Our starting design is a nanobody of 114 residues, and it sits with all three of its CDR loops against a bacterial YbjN domain-containing protein. Every structure and binding outcome we discuss comes from a computation, and none has been measured.

The target sequence is: MNNLLWDLVAVTTTSWAADADSGVVWAGEFDGRRGVRLVQDCRDATTVWFETGDITLRFDAHLFGRTDDVDLQRRFLKFNHKSWPVAVSFDRREDVYLTGRIPAAAVDADMLGVIVGAIHDGVERLFPHCLAAARRGRETSR

The nanobody begins as: QVQLVETGGGLVQPGGSLRLSCTASGFSSSSYGMTWYRQAPGKQRELVAVIFRIVGGTNYTDSVRGRFTISRDNTKNMVYLQMNSLKPEDTAVYYCNVYDSDSWGQGTQVTVSS

Predicted complex (target, then binder):
Amino acid sequence: MNNLLWDLVAVTTTSWAADADSGVVWAGEFDGRRGVRLVQDCRDATTVWFETGDITLRFDAHLFGRTDDVDLQRRFLKFNHKSWPVAVSFDRREDVYLTGRIPAAAVDADMLGVIVGAIHDGVERLFPHCLAAARRGRETSR
Amino acid sequence: QVQLVETGGGLVQPGGSLRLSCTASGFSSSSYGMTWYRQAPGKQRELVAVIFRIVGGTNYTDSVRGRFTISRDNTKNMVYLQMNSLKPEDTAVYYCNVYDSDSWGQGTQVTVSS
Repeated sequence: MNNLLWDLVAVTTTSWAADADSGVVWAGEFDGRRGVRLVQDCRDATTVWFETGDITLRFDAHLFGRTDDVDLQRRFLKFNHKSWPVAVSFDRREDVYLTGRIPAAAVDADMLGVIVGAIHDGVERLFPHCLAAARRGRETSR
Repeated sequence: QVQLVETGGGLVQPGGSLRLSCTASGFSSSSYGMTWYRQAPGKQRELVAVIFRIVGGTNYTDSVRGRFTISRDNTKNMVYLQMNSLKPEDTAVYYCNVYDSDSWGQGTQVTVSS
């Protein structure tokens, strides 16, 4: 358990939620994880979850439900080729996430800003394609 | 058409300053992370700085940290790179881009020489 990392994440995310210009509208905790809610243009919001460990900081945000669309999946792989510190992955239910982990020792407030900024940007770039793929699937079933 | 146009390059002496500008058209740059890259002669293009939309997220390559500042003016759809304490090794063509895009403009030449 890394209490210093947890305190840094908690203080930083709280300060963002208090700043009306940050783009963060909520910060809090649930089930041992620290969360922030980011405003988006392509959808209402994104919730980013942080999990602090002794060795790594882990972070994730839900992007979309399960997809079998091959062109969308190829777009995810192309995004991953260049992206940092997040990548697109599937969880065990095959929902689509933006996820990452970095060494706990590398984390400061500036790095936390990079993490949520990259997640926000990834959602803006990818979510419209997720919607388009879902629309294509519904149209072909009719 | 989506376009990014870099301006503000020039010849300066070591220790001098320049401010580069990037004008975006055909899209709203305020919705995305924006970057500056540079390419010196005979070298690969390298990331210099990034600015994200939210929380004021910025990052820099180590060789420019503390000397360069990326900023944006969303009302003008512009991104800036303030370059202070310039060194000869900062000589390069500088490009702005949307974060992780493959499309490149012509860039703006920065030359640091006595």

We number residues sequentially along each chain, without an antibody scheme. In CDR2, Phe52, Ile54, Val55 and Asn59 lie along a target helix, covering the stretch from Gly113 to Asp121, and Val55 also reaches the target's Trp16 and Ser22. Arg53 forms a salt bridge with the target's Asp41. In CDR1, Tyr32 rests on the target's Arg125, and the backbone of Gly33 hydrogen-bonds to its Asp121. CDR3 meets a separate patch around the target's Lys82 and Trp84. Each step mutates the best design so far, which we call the parent.

We begin with Y32L/G57A, which scores above the starting design. Where Tyr32 touched only the target's Arg125, Leu32 lies against Asp121 and Glu124 as well. In CDR2, Gly57 only grazed the target's Gly113, and the new methyl group of Ala57 settles onto it. A glycine leaves the face of a helix exposed, so a small nonpolar group plausibly suits that spot. We cannot divide the credit, and both mutations go forward in the new parent.

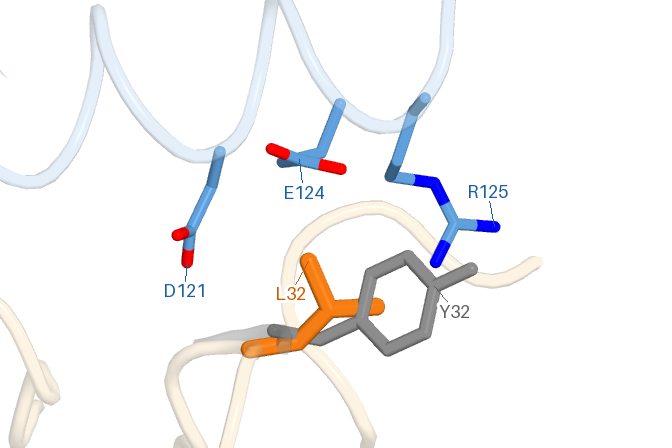
Y32L beside the target's Asp121, Glu124 and Arg125, with the old side chain in gray, the new one in orange and target residues in blue. These views use one predicted model apiece and draw its polar contacts as dashes; the text goes by what most predictions agree on, which may be fewer bonds.

Next comes F27G/A57K/T58V, and it scores far below the parent. Lys57 gives up the alanine's contact with the target's Gly113, and Val58 loses the threonine's faint touch on Asp110 and Val114. A new salt bridge from the binder's Arg65 to the target's Asp110 does not rescue the design. Position 27 has no lasting contact either way, so any cost there may lie in the shape of CDR1.

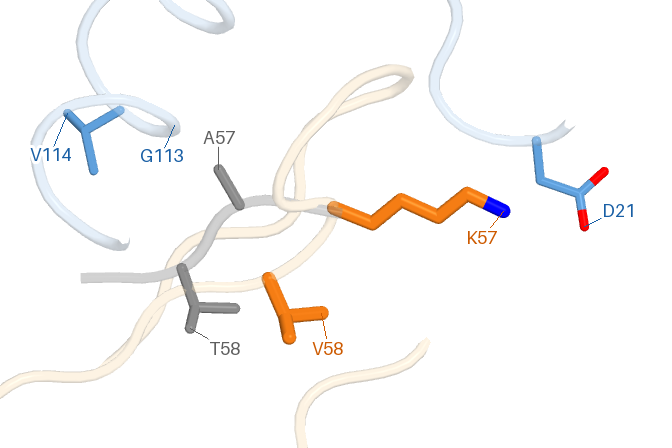
A57K and T58V, with the target's Asp21, Gly113 and Val114.

The step F27D/A57N/N59R is strongly disfavored by the calculation. Locally it looks reasonable: Asn57 stays on the target's Gly113 and adds a hydrogen bond to the backbone of Asp110, while Arg59 still meets Val114. But the binder's Phe52 comes off the target's Ala118 and Asp121, and Val55 comes off Gly113. The larger side chains may be unseating the rest of CDR2.

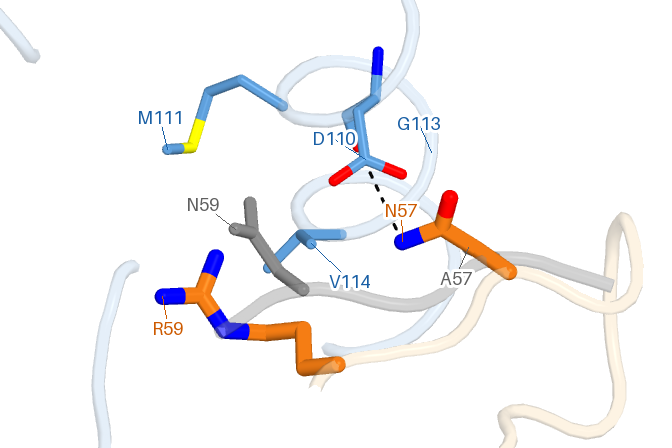
A57N and N59R near the target's Asp110, Gly113 and Val114.

With V55Y/N59I, the change is predicted to be very harmful. Val55 fits among the target's Trp16, Gly113 and Val116. Tyrosine keeps Trp16 and the backbone hydrogen bond to Ser22 but loses the helix, which suggests the ring is too large for that niche. Ile59 touches the target's Val114 as asparagine did, while over in CDR3, Asp102 loses its salt bridge to the target's Lys82.

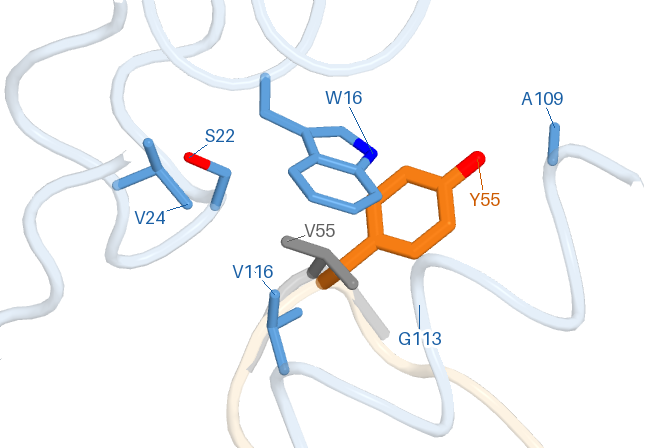
V55Y among the target's Trp16, Ser22, Gly113 and Val116.

Now take S28N/G33A/I54V, which is favored by the calculation. Ala33 keeps the glycine's backbone hydrogen bond to the target's Asp121 and adds packing against the same residue. Ile54 lay on the target's Gly23 and His120, whereas the shorter Val54 lies on Val116 and His120, both in the helix. Asn28 makes no stable contact. Nearby, the binder's Ser31 and Arg53 gain packing, while Leu32 and Phe52 lose some. A closer fit to the helix is a reasonable reading, though no single mutation is isolated. All three are carried forward, and this design becomes the parent.

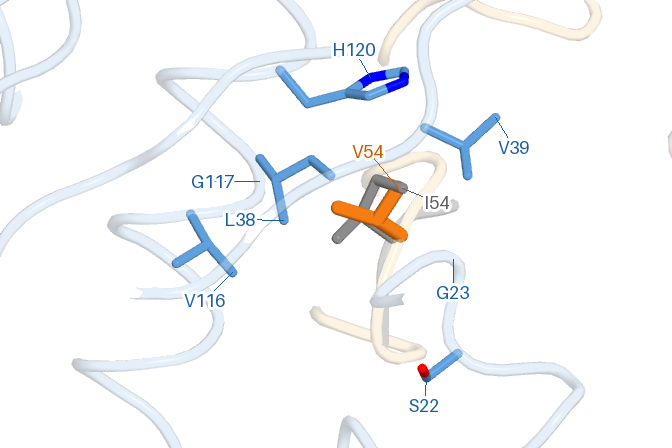
I54V, with the target's Gly23, Val116, Gly117 and His120.

From there, A33Y/A57Q/T58I scores far below the parent. The calculation cannot place this nanobody on the target with confidence, so we have no new contacts to read. In the parent, Ala33 and Ala57 sit directly against the target's Asp121 and Gly113, and there may simply be no room for bulkier replacements.

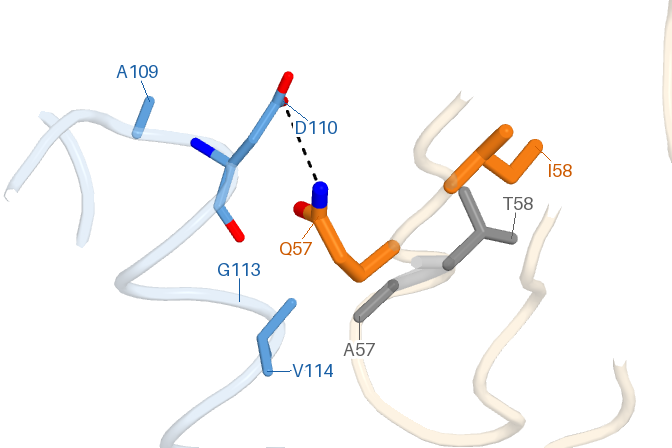
A57Q and T58I beside the target's Asp110, Gly113 and Val114.

The pair L32Y/R53P is predicted to be harmless, though it brings no gain. Leu32 only brushes the target in this parent, and tyrosine lies against Glu124 and Arg125. Pro53 keeps the arginine's contact with the target's His120 and adds Gly117 and Asp121. Backbone pairing shifts too: the binder's Val54 bonds to the target's Gly23, while Val55 lets go of Ser22. Gains and losses appear to cancel, and the parent stays.

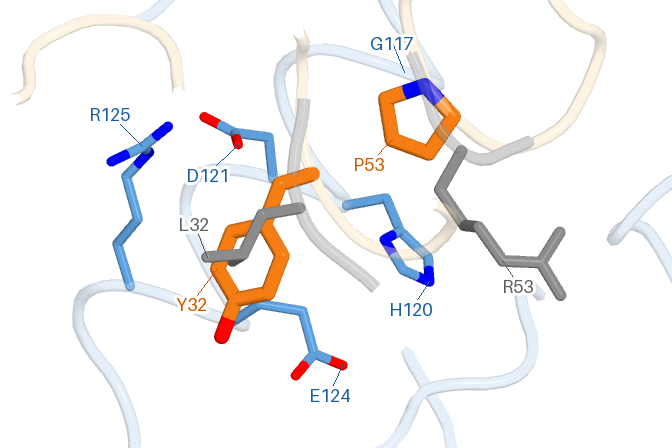
L32Y and R53P, with the target's Gly117, His120, Asp121, Glu124 and Arg125.

Another pairing, R53P/D100Y, scores below the parent. Here Pro53 touches only the target's His120. The parent's Asp100 forms salt bridges with the target's Lys82 and Arg125, and Tyr100 exchanges them for packing on those residues and on Phe79 and Ser83. The binder's Tyr99 also loses its hydrogen bond to the Lys82 backbone. Lost polar contacts could contribute, but this step cannot tell us which mutation is responsible.

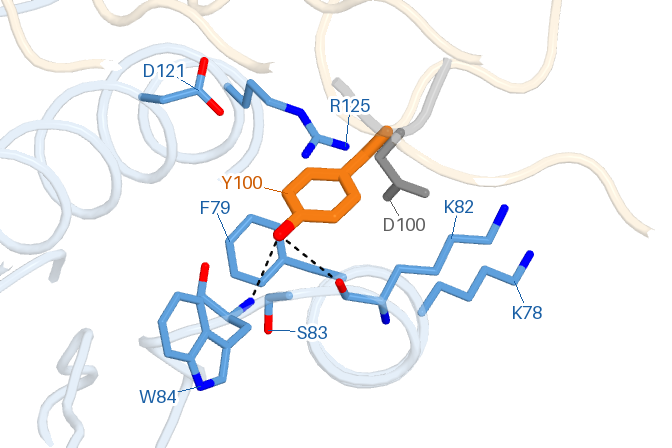
D100Y near the target's Phe79, Lys82, Ser83 and Arg125.

The calculation then takes F52N/V54I/D100N and strongly disfavors it. Phe52 spreads across the target's Val114, Gly117 and Ala118, a nonpolar patch well suited to a flat ring, and Asn52 reaches only Gly117. Asn100 loses the salt bridges with hardly any packing in return. Ile54 still contacts the target's Val116 and His120 and was present in earlier parents, so suspicion falls mainly on the other two mutations.

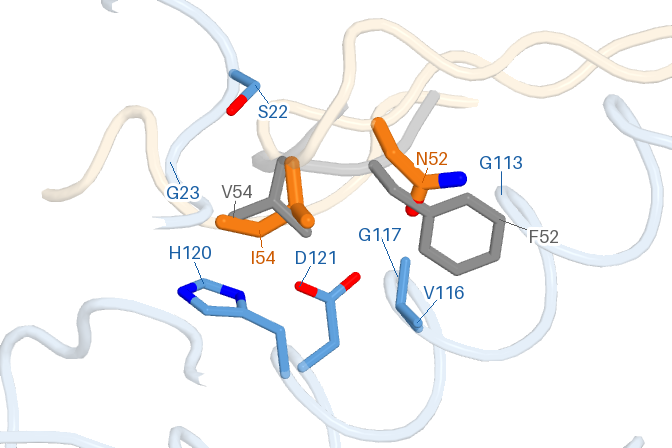
V54I and F52N, with the target's Gly23, Val116, Gly117 and His120.

Combining L32Y/R53P/D100Y gives a design that scores about level with the parent, which we keep. Tyr32 again meets the target's Glu124 and Arg125, Pro53 meets Gly117 and His120, and the backbone pairing moves to Gly23. Tyr100 rests on the target's Phe79, Lys82 and Arg125. Compared with L32Y/R53P, adding D100Y changes little, so the aspartate's salt bridges seem replaceable in this setting. Compared with R53P/D100Y, adding L32Y recovers the loss, perhaps because tyrosine helps the proline-bearing loop find its other seat.

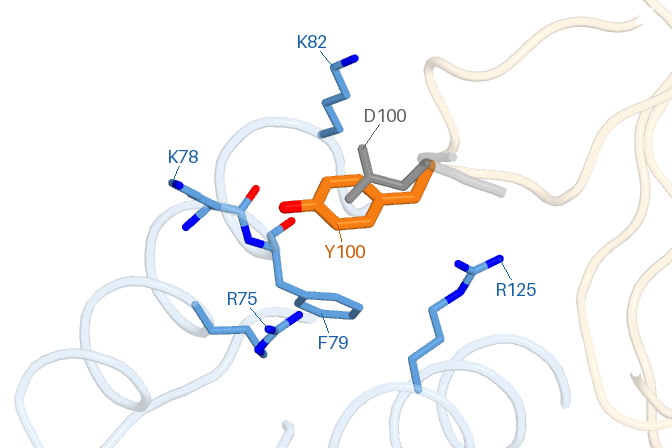
D100Y, with the target's Lys78, Phe79, Lys82 and Arg125.

We turn to S31D/L32Y/R53G, which is predicted to be harmful. Ser31 lies against the target's Asp41 and Glu124, so an aspartate there puts a negative charge close to both, and repulsion is a likely cost. Gly53 has no side chain to lay on the target's His120, and Tyr32 now reaches only Glu124.

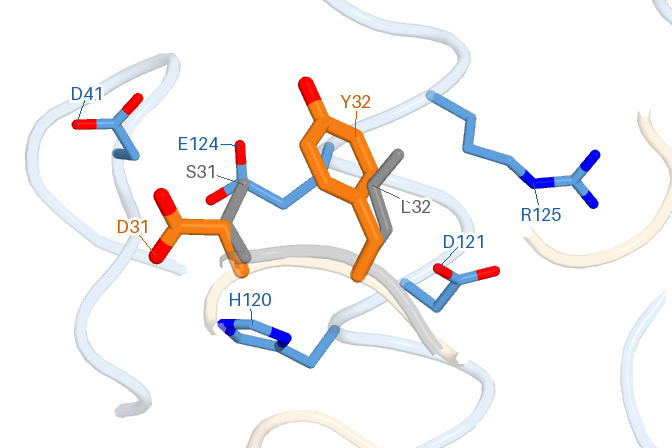
S31D and L32Y beside the target's Asp41, Glu124 and Arg125.

For F52I/V55L/N59F, the result falls far below the parent. No reliable arrangement of the complex emerges, so contacts cannot explain it. In the parent, these positions cover the target's Trp16 and much of the helix from Gly113 to Ala118. All the replacements are hydrophobic, which suggests that this surface needs a matching shape as well as nonpolar chemistry.

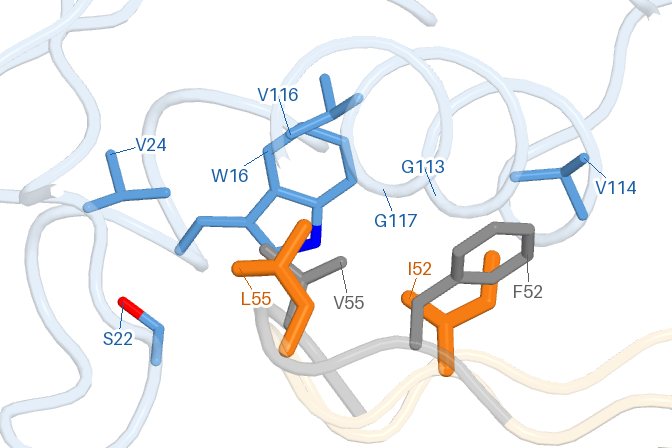
V55L and F52I, with the target's Trp16, Val114, Val116 and Gly117.

The step F52I/Y99R is predicted to be very harmful. Again the nanobody's placement is uncertain, and we can only reason from the parent. Isoleucine removes the flat ring from the target helix. Tyr99 hydrogen-bonds with the target's Lys82 and Arg125, so an arginine would bring positive charge into an already positive patch.

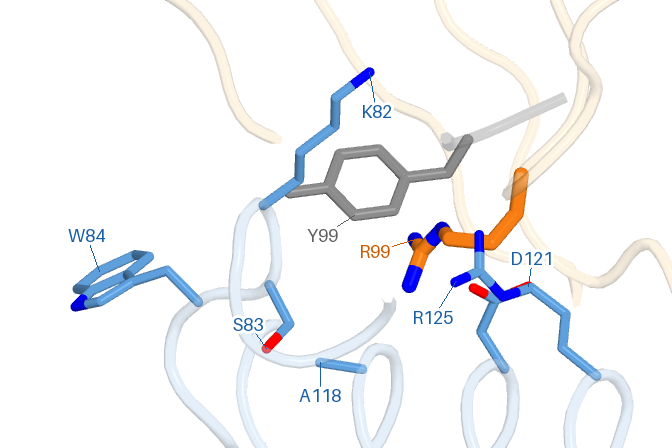
Y99R laid onto the parent's pose, near the target's Lys82, Trp84, Asp121 and Arg125.

With A33Y/D100W, the design scores far below the parent. Tyr33 still touches the target's Asp121, but the backbone hydrogen bond that both glycine and alanine made is gone, possibly because the ring holds the loop away. Trp100 leans on the target's Phe79 and Lys82 with no salt bridges and, unlike tyrosine at this position, no contact with Arg125.

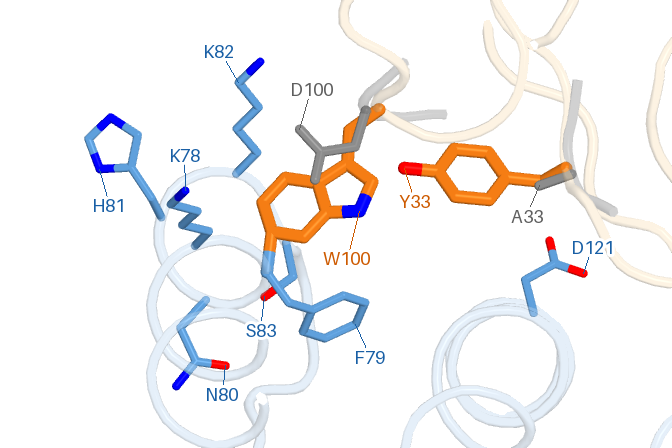
D100W and A33Y, with the target's Phe79, Lys82 and Asp121.

Then there is A33P/V54A, heavily disfavored by the calculation. Proline has no backbone amide hydrogen to donate, and Pro33 loses the hydrogen bond to the target's Asp121 while remaining against it. Ala54 keeps the target's His120 but falls short of Val116. The binder's Arg53 regains a salt bridge to the target's Asp41, apparently too little to compensate.

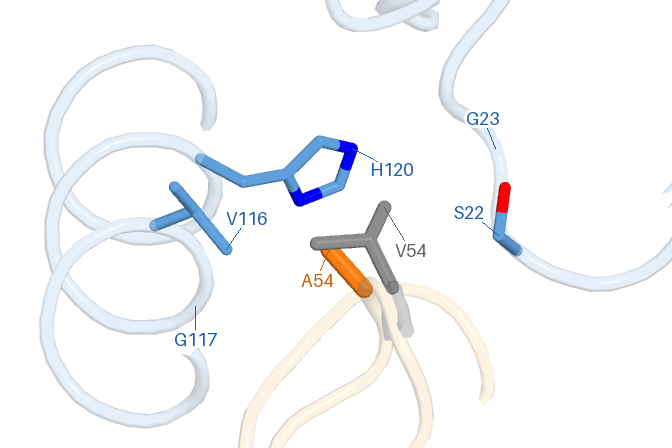
V54A near the target's Gly23, Val116 and His120.

The best design overall therefore carries S28N/Y32L/G33A/I54V/G57A. It scores far above the start, and its interface is predicted with confidence.

Its sequence is: QVQLVETGGGLVQPGGSLRLSCTASGFNSSSLAMTWYRQAPGKQRELVAVIFRVVGATNYTDSVRGRFTISRDNTKNMVYLQMNSLKPEDTAVYYCNVYDSDSWGQGTQVTVSS

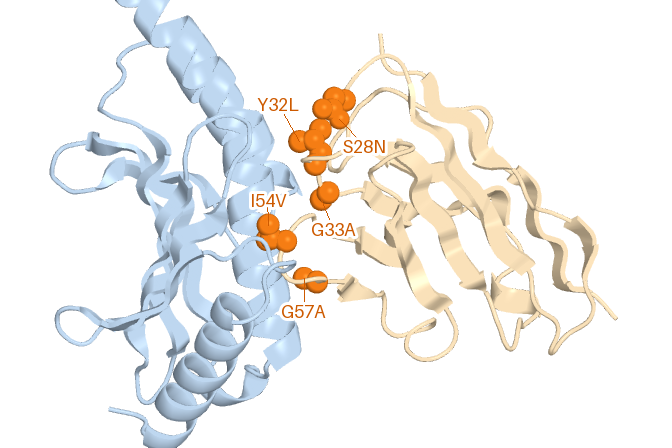
The final complex, with the target in pale blue, the binder in pale orange and the side chains that differ from the start as orange spheres.

So what does this target want from a binder? The mutations came in groups, so our conclusions about single positions are inferences. Above all, the predictions favor a closely fitted CDR2 on the target helix: an aromatic Phe52 over Val114, Gly117 and Ala118, compact valines at 54 and 55 against His120, Val116 and Trp16, a small Ala57 on Gly113, and Asn59 retained on Val114.

In CDR1, they favor a small, uncharged residue at 31 beside the target's acids, and an alanine at 33 whose backbone can bond to the target's Asp121. In CDR3, they favor Tyr99 and Asp100 facing the target's Lys82 and Arg125. There is some freedom, since Tyr32 and Pro53 are tolerated together, and in their company so is Tyr100.

The predictions argue against losing the ring at binder position 52, enlarging 55 or 57, putting bulk or proline at 33, and placing like charges together at 31 or 99. In these models, a new salt bridge elsewhere does not make up for a poorer fit along the helix.